Side-chain preferences of an antibody Fv against an Alloprevotella winged helix-turn-helix protein

The target is a winged helix-turn-helix domain-containing protein from Alloprevotella, and the sequence used here may represent a single domain of it. The site of interest is a lysine-rich surface spanning several helices and their adjoining loops. All structures are computed, and every statement about binding derives from a predicted interface score, not from a measurement.

Target sequence: MFTEKVGELAGKIWVALNENGKLTGKELKKYIKVRADKELYLGLGWLLREDKIDVTESDKEILVVLK

Starting antibody Fv: VH: EVQLVESGGGLVQPGGSLRLSCAASGFTFSDYDMNWVRQAPGKGLEWVGEIKISSFKYTTHYAESVKGRFTISRDDSKNSLYLQMNSLKTEDTAVYYCAREIFFEDSSGNSYAYFDPWGQGTTVTVSS VL: DIVMTQTPLSLSVTPGQPASISCKSSQSLDNIGFSSFLNWVLQKPGQSPQRLIYEASNRFSGVPDRFSGSGSGTDFTLKISRVEAEDVGVYYCMQIGWVSTFGQGTKLEIK

Modelled complex:
Amino acid sequence: MFTEKVGELAGKIWVALNENGKLTGKELKKYIKVRADKELYLGLGWLLREDKIDVTESDKEILVVLK
Amino acid sequence: EVQLVESGGGLVQPGGSLRLSCAASGFTFSDYDMNWVRQAPGKGLEWVGEIKISSFKYTTHYAESVKGRFTISRDDSKNSLYLQMNSLKTEDTAVYYCAREIFFEDSSGNSYAYFDPWGQGTTVTVSS
Amino acid sequence: DIVMTQTPLSLSVTPGQPASISCKSSQSLDNIGFSSFLNWVLQKPGQSPQRLIYEASNRFSGVPDRFSGSGSGTDFTLKISRVEAEDVGVYYCMQIGWVSTFGQGTKLEIK
């Protein structure tokens, strides 16, 4: 199911941040090995909805950290 | 030229240990995640594990068949990748390859990944 | 883990004839959250593996245009339009992901 797949991606993002601290969007894509920005953004949206992360922008880059 | 050279293979008894090395040259080793892949005699390729770069805290992932027995490490100052193999079994007999993982992004934000280059391999034989 | 299944496991081809190798994954490689990078790798006799195709259909530099890859989701195909003697070896599909996995390999021989 689409929901389950996005939830699994969100879990991988959460683990990446928990183990590494704050990461940029590009670093997250490389770490979890997603093919496209749209995939990353779906997972980030999931975590934002759950109030688990903060996302900021800097120099054409997003920066993501666990709350 | 971009090159990977494995070493440290040999004959070892079941239950023994062996440490493999992979020497990198011709590229900035610290920029790339690295992988070990093995091939048992007359069999296909089997992924062994991956180690990520220092900004990812050198996180490792392993195939279930080796988890708990094998440890991947790297020394970026020596351009070297290592595989520590403990509690060896006869089914660990194989040629062991290291491979550089390429991950890149195009201008549209699409990502791509592949292994390049592969080393020439080093042979591990686990036998009584 | 994503299981990659190749058919056939062995293929004997007359020079000049086409060859086709199928690779099926146990789950879609295009799914959001489980995207993986589908590659084809060739191992010629006595050699280490070498890159052939990335992202299912892109040939690496130096790979002849008689090689073509296609497919998406769970079903992928490698085709050789006219097999030559230098094409002998074992062809592997593989997915690169959180855990990477290979197909069993397809041995291509000339008859």

Antibody residues carry the prefix HC (heavy chain) or LC (light chain), and residues without a prefix belong to the target. Numbering is sequential along each chain and follows no antibody scheme.

In the starting model, the target loop bearing Lys33 and Arg35 engages both chains. Lys33 forms salt bridges with HC Glu50 and HC Glu101, while Arg35 pairs with LC Asp30 and LC Glu55. CDR-H2 covers the helix containing Glu27, Lys30 and Tyr31, and CDR-L1 reaches Phe2, Glu39 and Leu42. Each mutant is built on and compared with the working design, the best sequence up to that point, which is initially the starting Fv.

The mutation HC F56H, in CDR-H2, leaves predicted affinity about the same. The phenylalanine rests against Leu23, Glu27, Lys30 and Tyr31. Histidine retains the packing with Lys30 and Tyr31 and forms a hydrogen bond to the Glu27 backbone, while LC Ser35 loses its bond to the Arg35 backbone. A smaller, polar ring apparently offsets reduced packing with a hydrogen bond. The mutation is not kept.

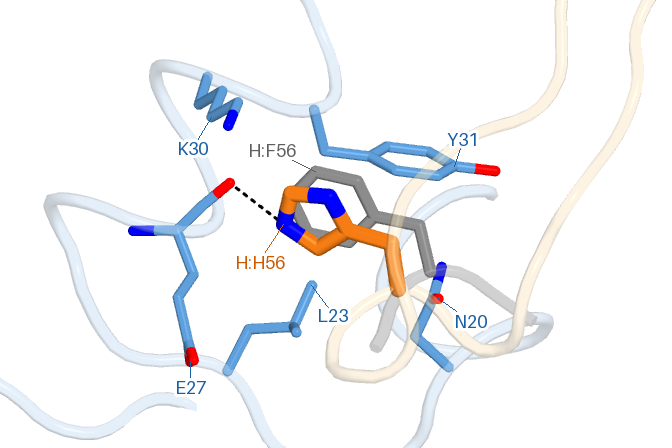
HC F56H beside target Leu23, Glu27, Lys30 and Tyr31, with the old side chain in gray, the new one in orange and target residues in blue. Here and below, any dashes link polar atoms that lie close in one sampled model; a bond that most other predictions lack is treated as absent in the text.

In CDR-L1, LC I32L is equivalent by the score and is not adopted. Leucine preserves the isoleucine's contacts with Phe2, Glu39 and Leu42 and adds Lys38, although the bond from LC Ser35 to the Arg35 backbone again disappears. In this setting, the partly hydrophobic patch seems to accept either isomer.

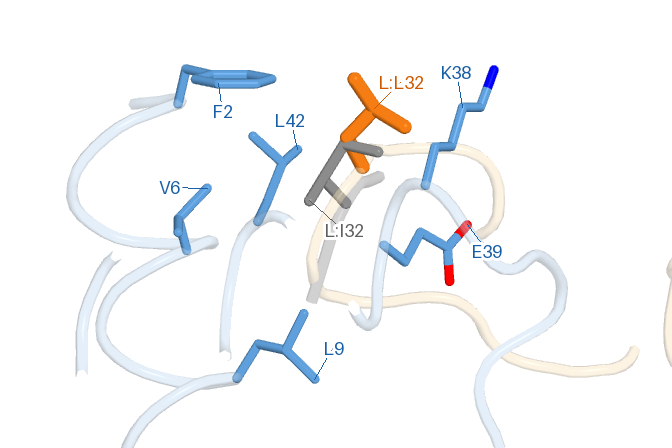
LC I32L among target Phe2, Lys38, Glu39 and Leu42.

The CDR-H2 mutant HC K52W is predicted to bind more weakly. The original lysine lies against Tyr31 and donates a hydrogen bond to its backbone, despite sitting near the like charge of Lys33. Tryptophan yields no reliable model of the complex, so its contacts cannot be described. Its bulk and the loss of the lysine's amine plausibly outweigh any relief from repulsion, and the lysine stays.

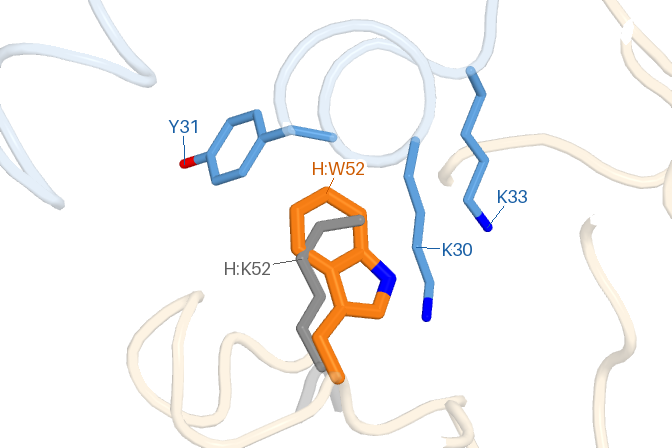
HC K52W with target Lys30, Tyr31 and Lys33.

LC N31Y, in CDR-L1, makes no appreciable difference to predicted binding. Asparagine contacts Lys5, and the larger tyrosine reaches both Lys5 and Phe2. The added aromatic contact brings no evident advantage, so the working design is unchanged.

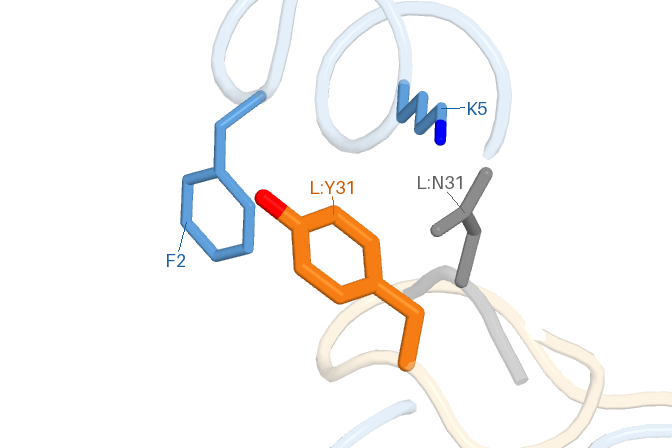
LC N31Y next to target Phe2 and Lys5.

With HC I102E, in CDR-H3, predicted affinity is essentially unaltered. Neither isoleucine nor glutamate makes a persistent contact with the target, which probably explains why exchanging a hydrocarbon for a charge matters so little. Isoleucine is retained.

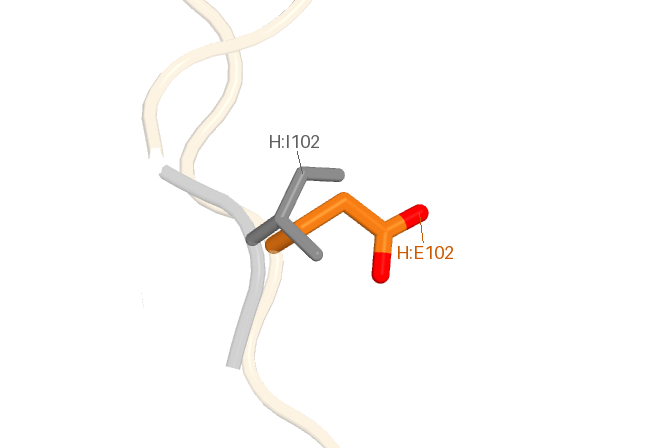
HC I102E, with no target residue near enough to be drawn.

HC F56W, at the CDR-H2 position examined earlier, is predicted to weaken binding and is discarded. Whereas phenylalanine settles against Leu23, Glu27, Lys30 and Tyr31, the tryptophan mutant cannot be placed on the target with confidence. Since histidine is tolerated, a reasonable inference is that this surface accommodates a single ring more readily than a fused pair.

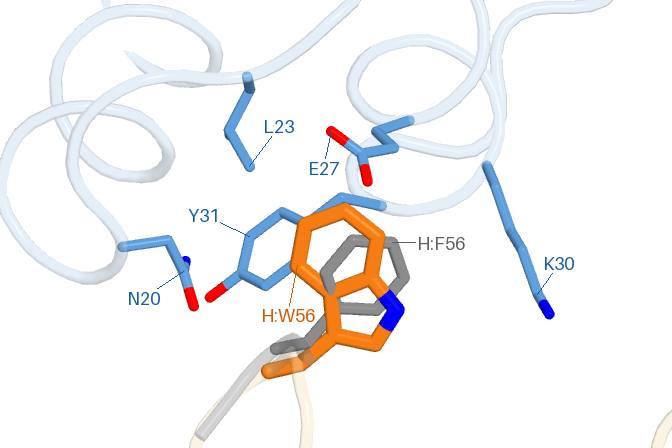
HC F56W beside target Leu23, Glu27, Lys30 and Tyr31.

In the same loop, HC I53L is level with the working design by the score. Both side chains only graze Lys30, so moving the branch point has little interface to act on. The mutation is set aside.

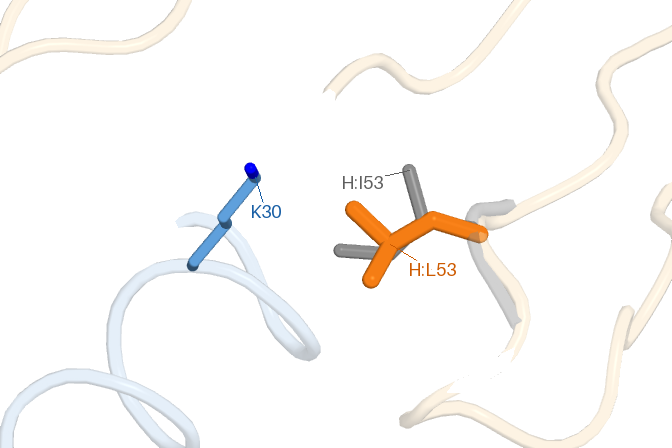
HC I53L near target Lys30.

Predicted binding is about as strong with HC E101H, in CDR-H3, as without it. The glutamate's salt bridge to Lys33 gives way to a hydrogen bond and packing with the same lysine, while CDR-L1 loses some packing against Lys5, Arg35 and Leu42. A polar partner may suffice here because HC Glu50 still offers Lys33 a countercharge. The working design keeps the glutamate.

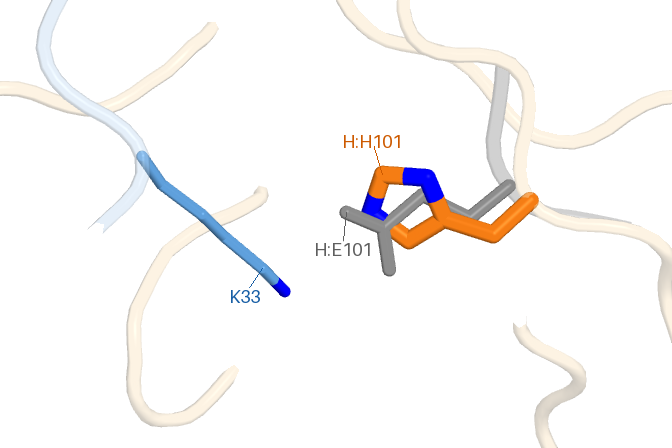
HC E101H with target Lys33.

HC G109K, also in CDR-H3, has little effect on predicted affinity and is not carried forward. The backbone hydrogen bond to Lys29 survives, and the new side chain adds a salt bridge to Asp37. The cost of desolvating and ordering a flexible lysine may cancel what the ion pair provides.

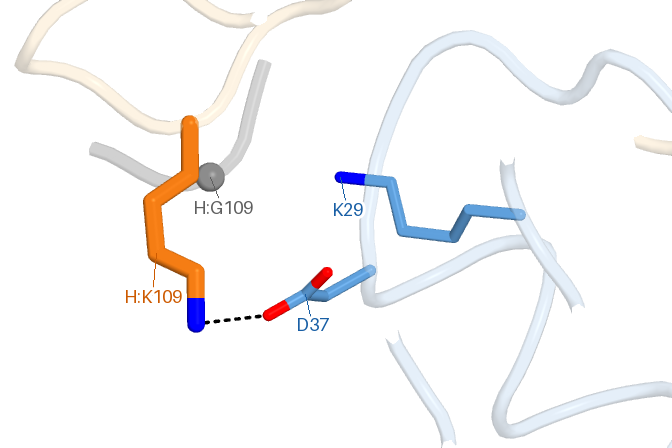
HC G109K with target Lys29 and Asp37.

The CDR-L1 mutation LC S35P is predicted to strengthen binding. Serine lies against Arg35 and forms hydrogen bonds to its backbone and to Glu39, whereas proline gives these up and sits against Lys33 and Val34. Elsewhere, HC Gly109 gains a main-chain hydrogen bond with Asp37 and LC Phe34 reaches Lys12, although LC Ile32 leaves Leu42. Proline restricts backbone rotation and may hold CDR-L1 in a shape that better complements the target loop. It enters the working design.

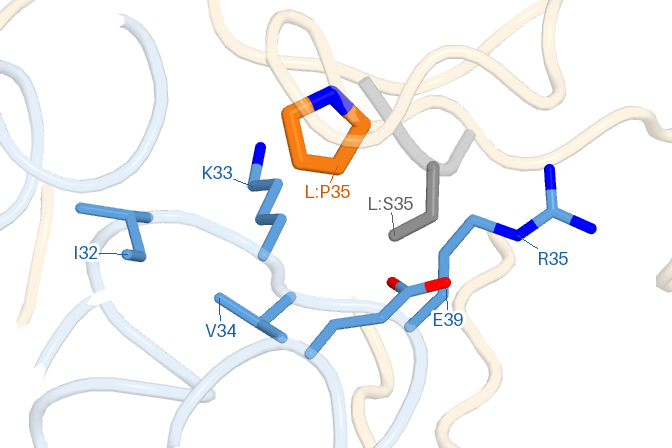
LC S35P alongside target Lys33, Val34, Arg35 and Glu39.

HC S55R, in CDR-H2, gives higher predicted affinity. The short serine only brushes Asn20, Leu23 and Glu27. Arginine extends along Glu27, forms a salt bridge with it and donates a hydrogen bond to the Lys22 backbone. Its length and charged guanidinium group appear well matched to a carboxylate and a carbonyl that serine does not engage. The mutation is carried forward.

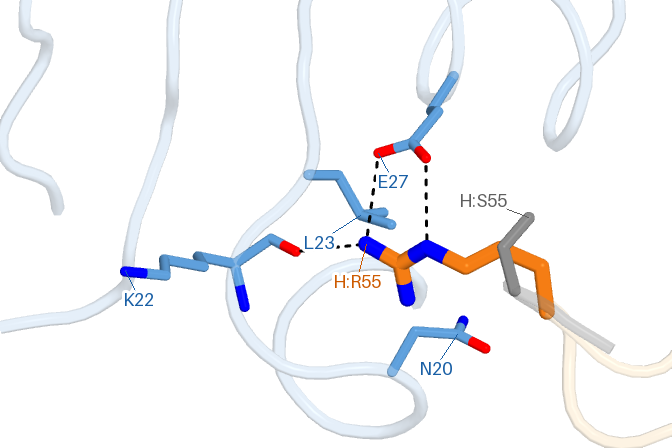
HC S55R with target Asn20, Lys22, Leu23 and Glu27.

Exchanging that arginine for tyrosine, HC R55Y, produces a mutant that is inferior by the score. Tyrosine still lies against Glu27 and forms a hydrogen bond with it, but the salt bridge and the bond to Lys22 are gone. HC Asp31 also loses its backbone hydrogen bond to Lys30, and the contacts gained between HC Thr59 and Tyr31 evidently do not compensate. Tyrosine is rejected.

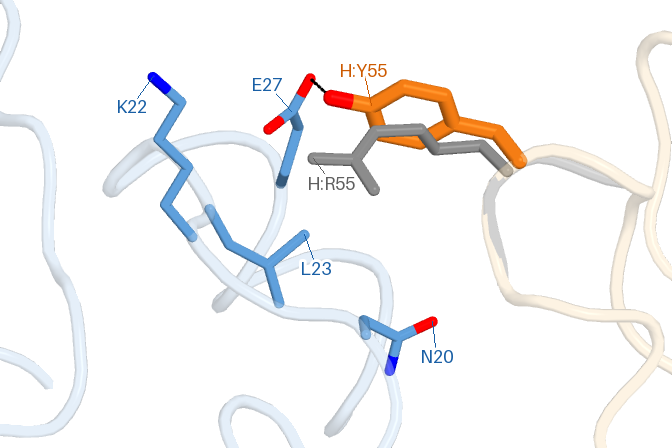
HC R55Y with target Asn20, Lys22, Leu23 and Glu27.

With threonine at the same position, HC R55T, predicted binding is weaker. Of the arginine's interactions only the packing with Glu27 remains, and the bond from HC Asp31 to Lys30 is again lost. Serine, threonine and tyrosine all fall short, which suggests that a hydroxyl group, on a small or a large side chain, cannot replace a far-reaching positive charge. HC Arg55 stays.

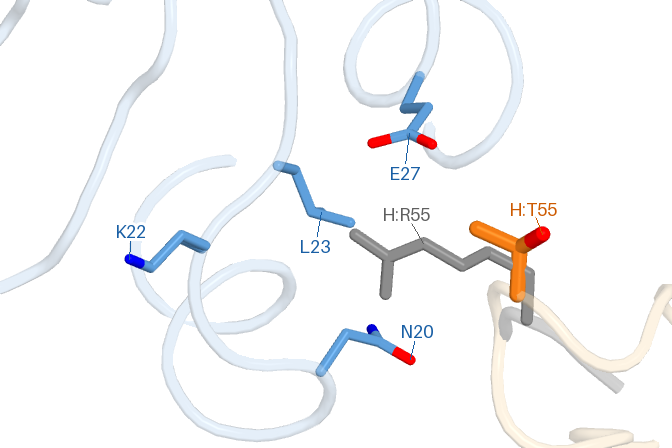
HC R55T with target Asn20, Lys22, Leu23 and Glu27.

The CDR-H3 mutant HC A113F is predicted to bind more tightly. Alanine has no lasting contact with the target, whereas phenylalanine lies against Lys30 and Lys33. The methylene groups of lysine offer a nonpolar surface, which the ring probably exploits. In addition, HC Phe103 gains contact with Lys26, LC Ile32 reaches Leu9, and the LC Ser36 backbone bonds to Arg35, while the LC Gly97 backbone releases Lys33. This mutant becomes the working design.

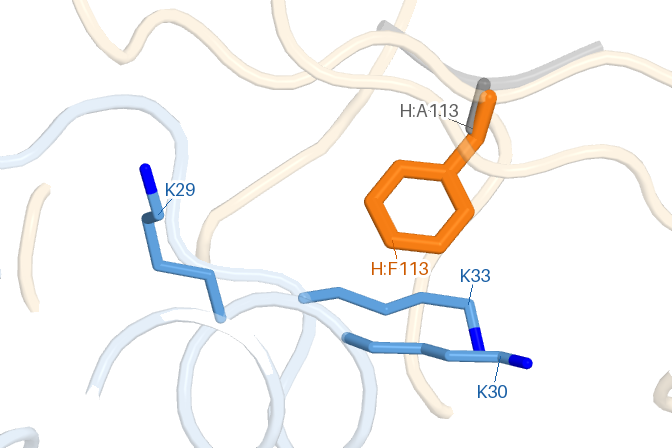
HC A113F beside target Lys29, Lys30 and Lys33.

Nearby in CDR-H3, HC S111L makes predicted affinity far lower. Serine forms a hydrogen bond to the Val34 backbone and engages Arg35 through packing and a main-chain bond. Leucine keeps both interactions with Arg35 and touches Lys29, but has no hydroxyl for Val34. The contacts of HC Asp31 with Lys30, HC Phe103 with Lys29 and HC Glu105 with Lys26 also vanish, although HC Asp33 gains a salt bridge to Lys30 and LC Trp98 meets Tyr31. The larger side chain seems both to remove a useful bond and to displace its neighbors, and serine is retained.

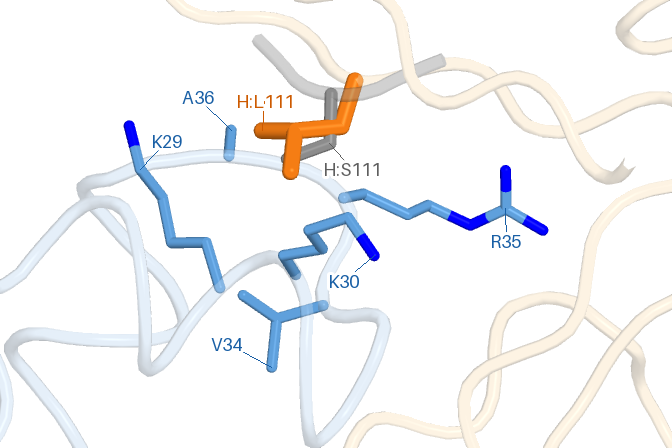
HC S111L among target Lys29, Val34, Arg35 and Ala36.

LC I32L, introduced this time into the current working design, is predicted to weaken binding. Isoleucine now contacts Phe2, Lys5, Leu9 and Glu39, and leucine trades the latter two for Val6. HC Asn110 and HC Ser111 gain contacts with Arg35, as does LC Phe34 with Ala36, but the heavy chain loses interactions with Lys29, Lys30 and Asp37. Because the same mutation is neutral in the starting Fv, the intervening changes have probably made side-chain shape more important here. Isoleucine stays.

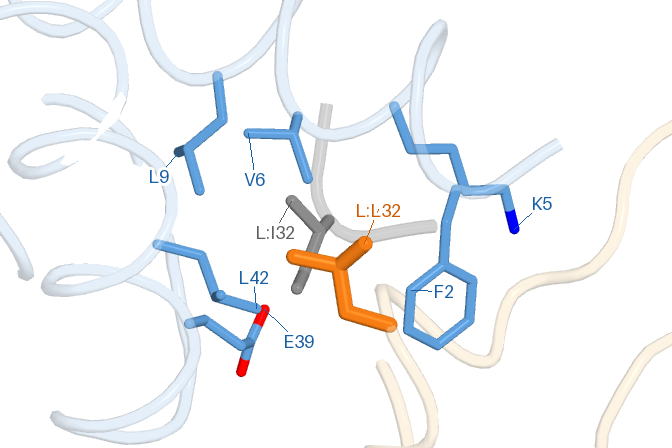
LC I32L near target Phe2, Lys5, Val6, Leu9 and Glu39, with the old binder superimposed on the new pose.

The CDR-L1 mutant LC F34Y is comparable to the working design by the score. Phenylalanine rests on Glu8 and Lys12, whereas tyrosine only skims Lys12, and LC Ile32 loses contact with Phe2. These contacts appear to contribute little, and the mutation is not taken up.

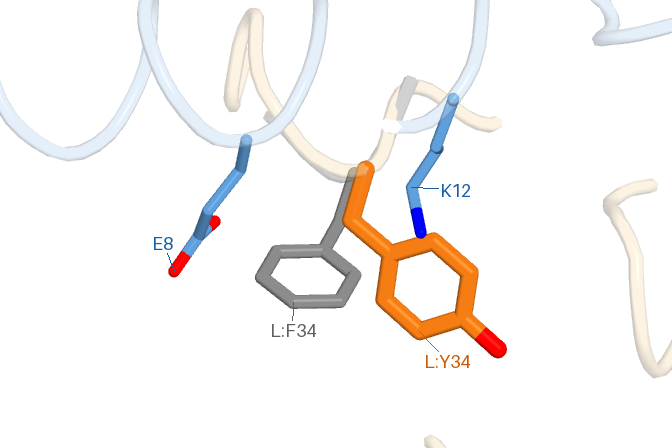
LC F34Y next to target Glu8 and Lys12.

In CDR-L3, LC W98E is superior by the score and is kept. Tryptophan lies against target Lys12 and Ile32 and forms a hydrogen bond to the latter's backbone. Glutamate makes only glancing contact with Lys12 and Lys33, and the LC Gly33 backbone loses its bond to Lys12. The contacts therefore do not explain the gain, though longer-range attraction to the lysine-rich surface is one possibility.

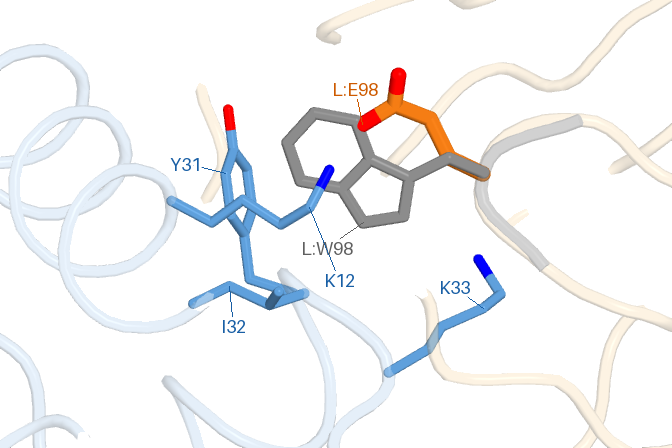
LC W98E with target Lys12, Tyr31, Ile32 and Lys33.

The best design overall combines HC S55R, HC A113F, LC S35P and LC W98E. It is predicted to bind far more tightly than the starting Fv, and its interface is modelled with confidence.

Final sequence: VH: EVQLVESGGGLVQPGGSLRLSCAASGFTFSDYDMNWVRQAPGKGLEWVGEIKISRFKYTTHYAESVKGRFTISRDDSKNSLYLQMNSLKTEDTAVYYCAREIFFEDSSGNSYFYFDPWGQGTTVTVSS VL: DIVMTQTPLSLSVTPGQPASISCKSSQSLDNIGFPSFLNWVLQKPGQSPQRLIYEASNRFSGVPDRFSGSGSGTDFTLKISRVEAEDVGVYYCMQIGEVSTFGQGTKLEIK

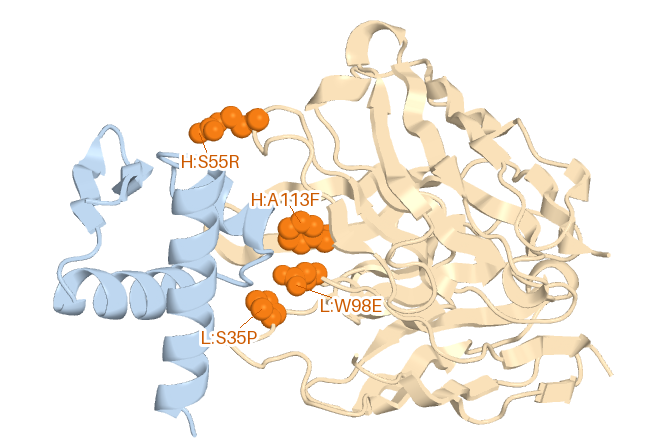
The whole final complex, with the target in pale blue, the binder in pale orange and side chains that differ from the start as orange spheres.

Taken together, the predictions favor a binder that surrounds the target loop from Lys33 to Arg35 with acidic partners and close packing. HC Glu50 and HC Glu101 pair with Lys33, although histidine can stand in for the latter, and LC Asp30 and LC Glu55 pair with Arg35. Around them, the preferred residues are a small hydrogen-bonding serine at HC 111, a rigid proline at LC 35 and a phenylalanine at HC 113 that covers the lysine side chains. Along the helix bearing Glu27 and Tyr31, the models favor arginine at HC 55, lysine at HC 52 and a single ring at HC 56. Isoleucine is the safer choice at LC 32, and glutamate is preferred to tryptophan at LC 98.

The predictions argue against tryptophan at HC 52 or HC 56, leucine at HC 111 and neutral hydroxyl-bearing residues at HC 55. They also caution against assuming that an added contact raises predicted affinity, or that a mutation tolerated in one design stays harmless after the interface shifts.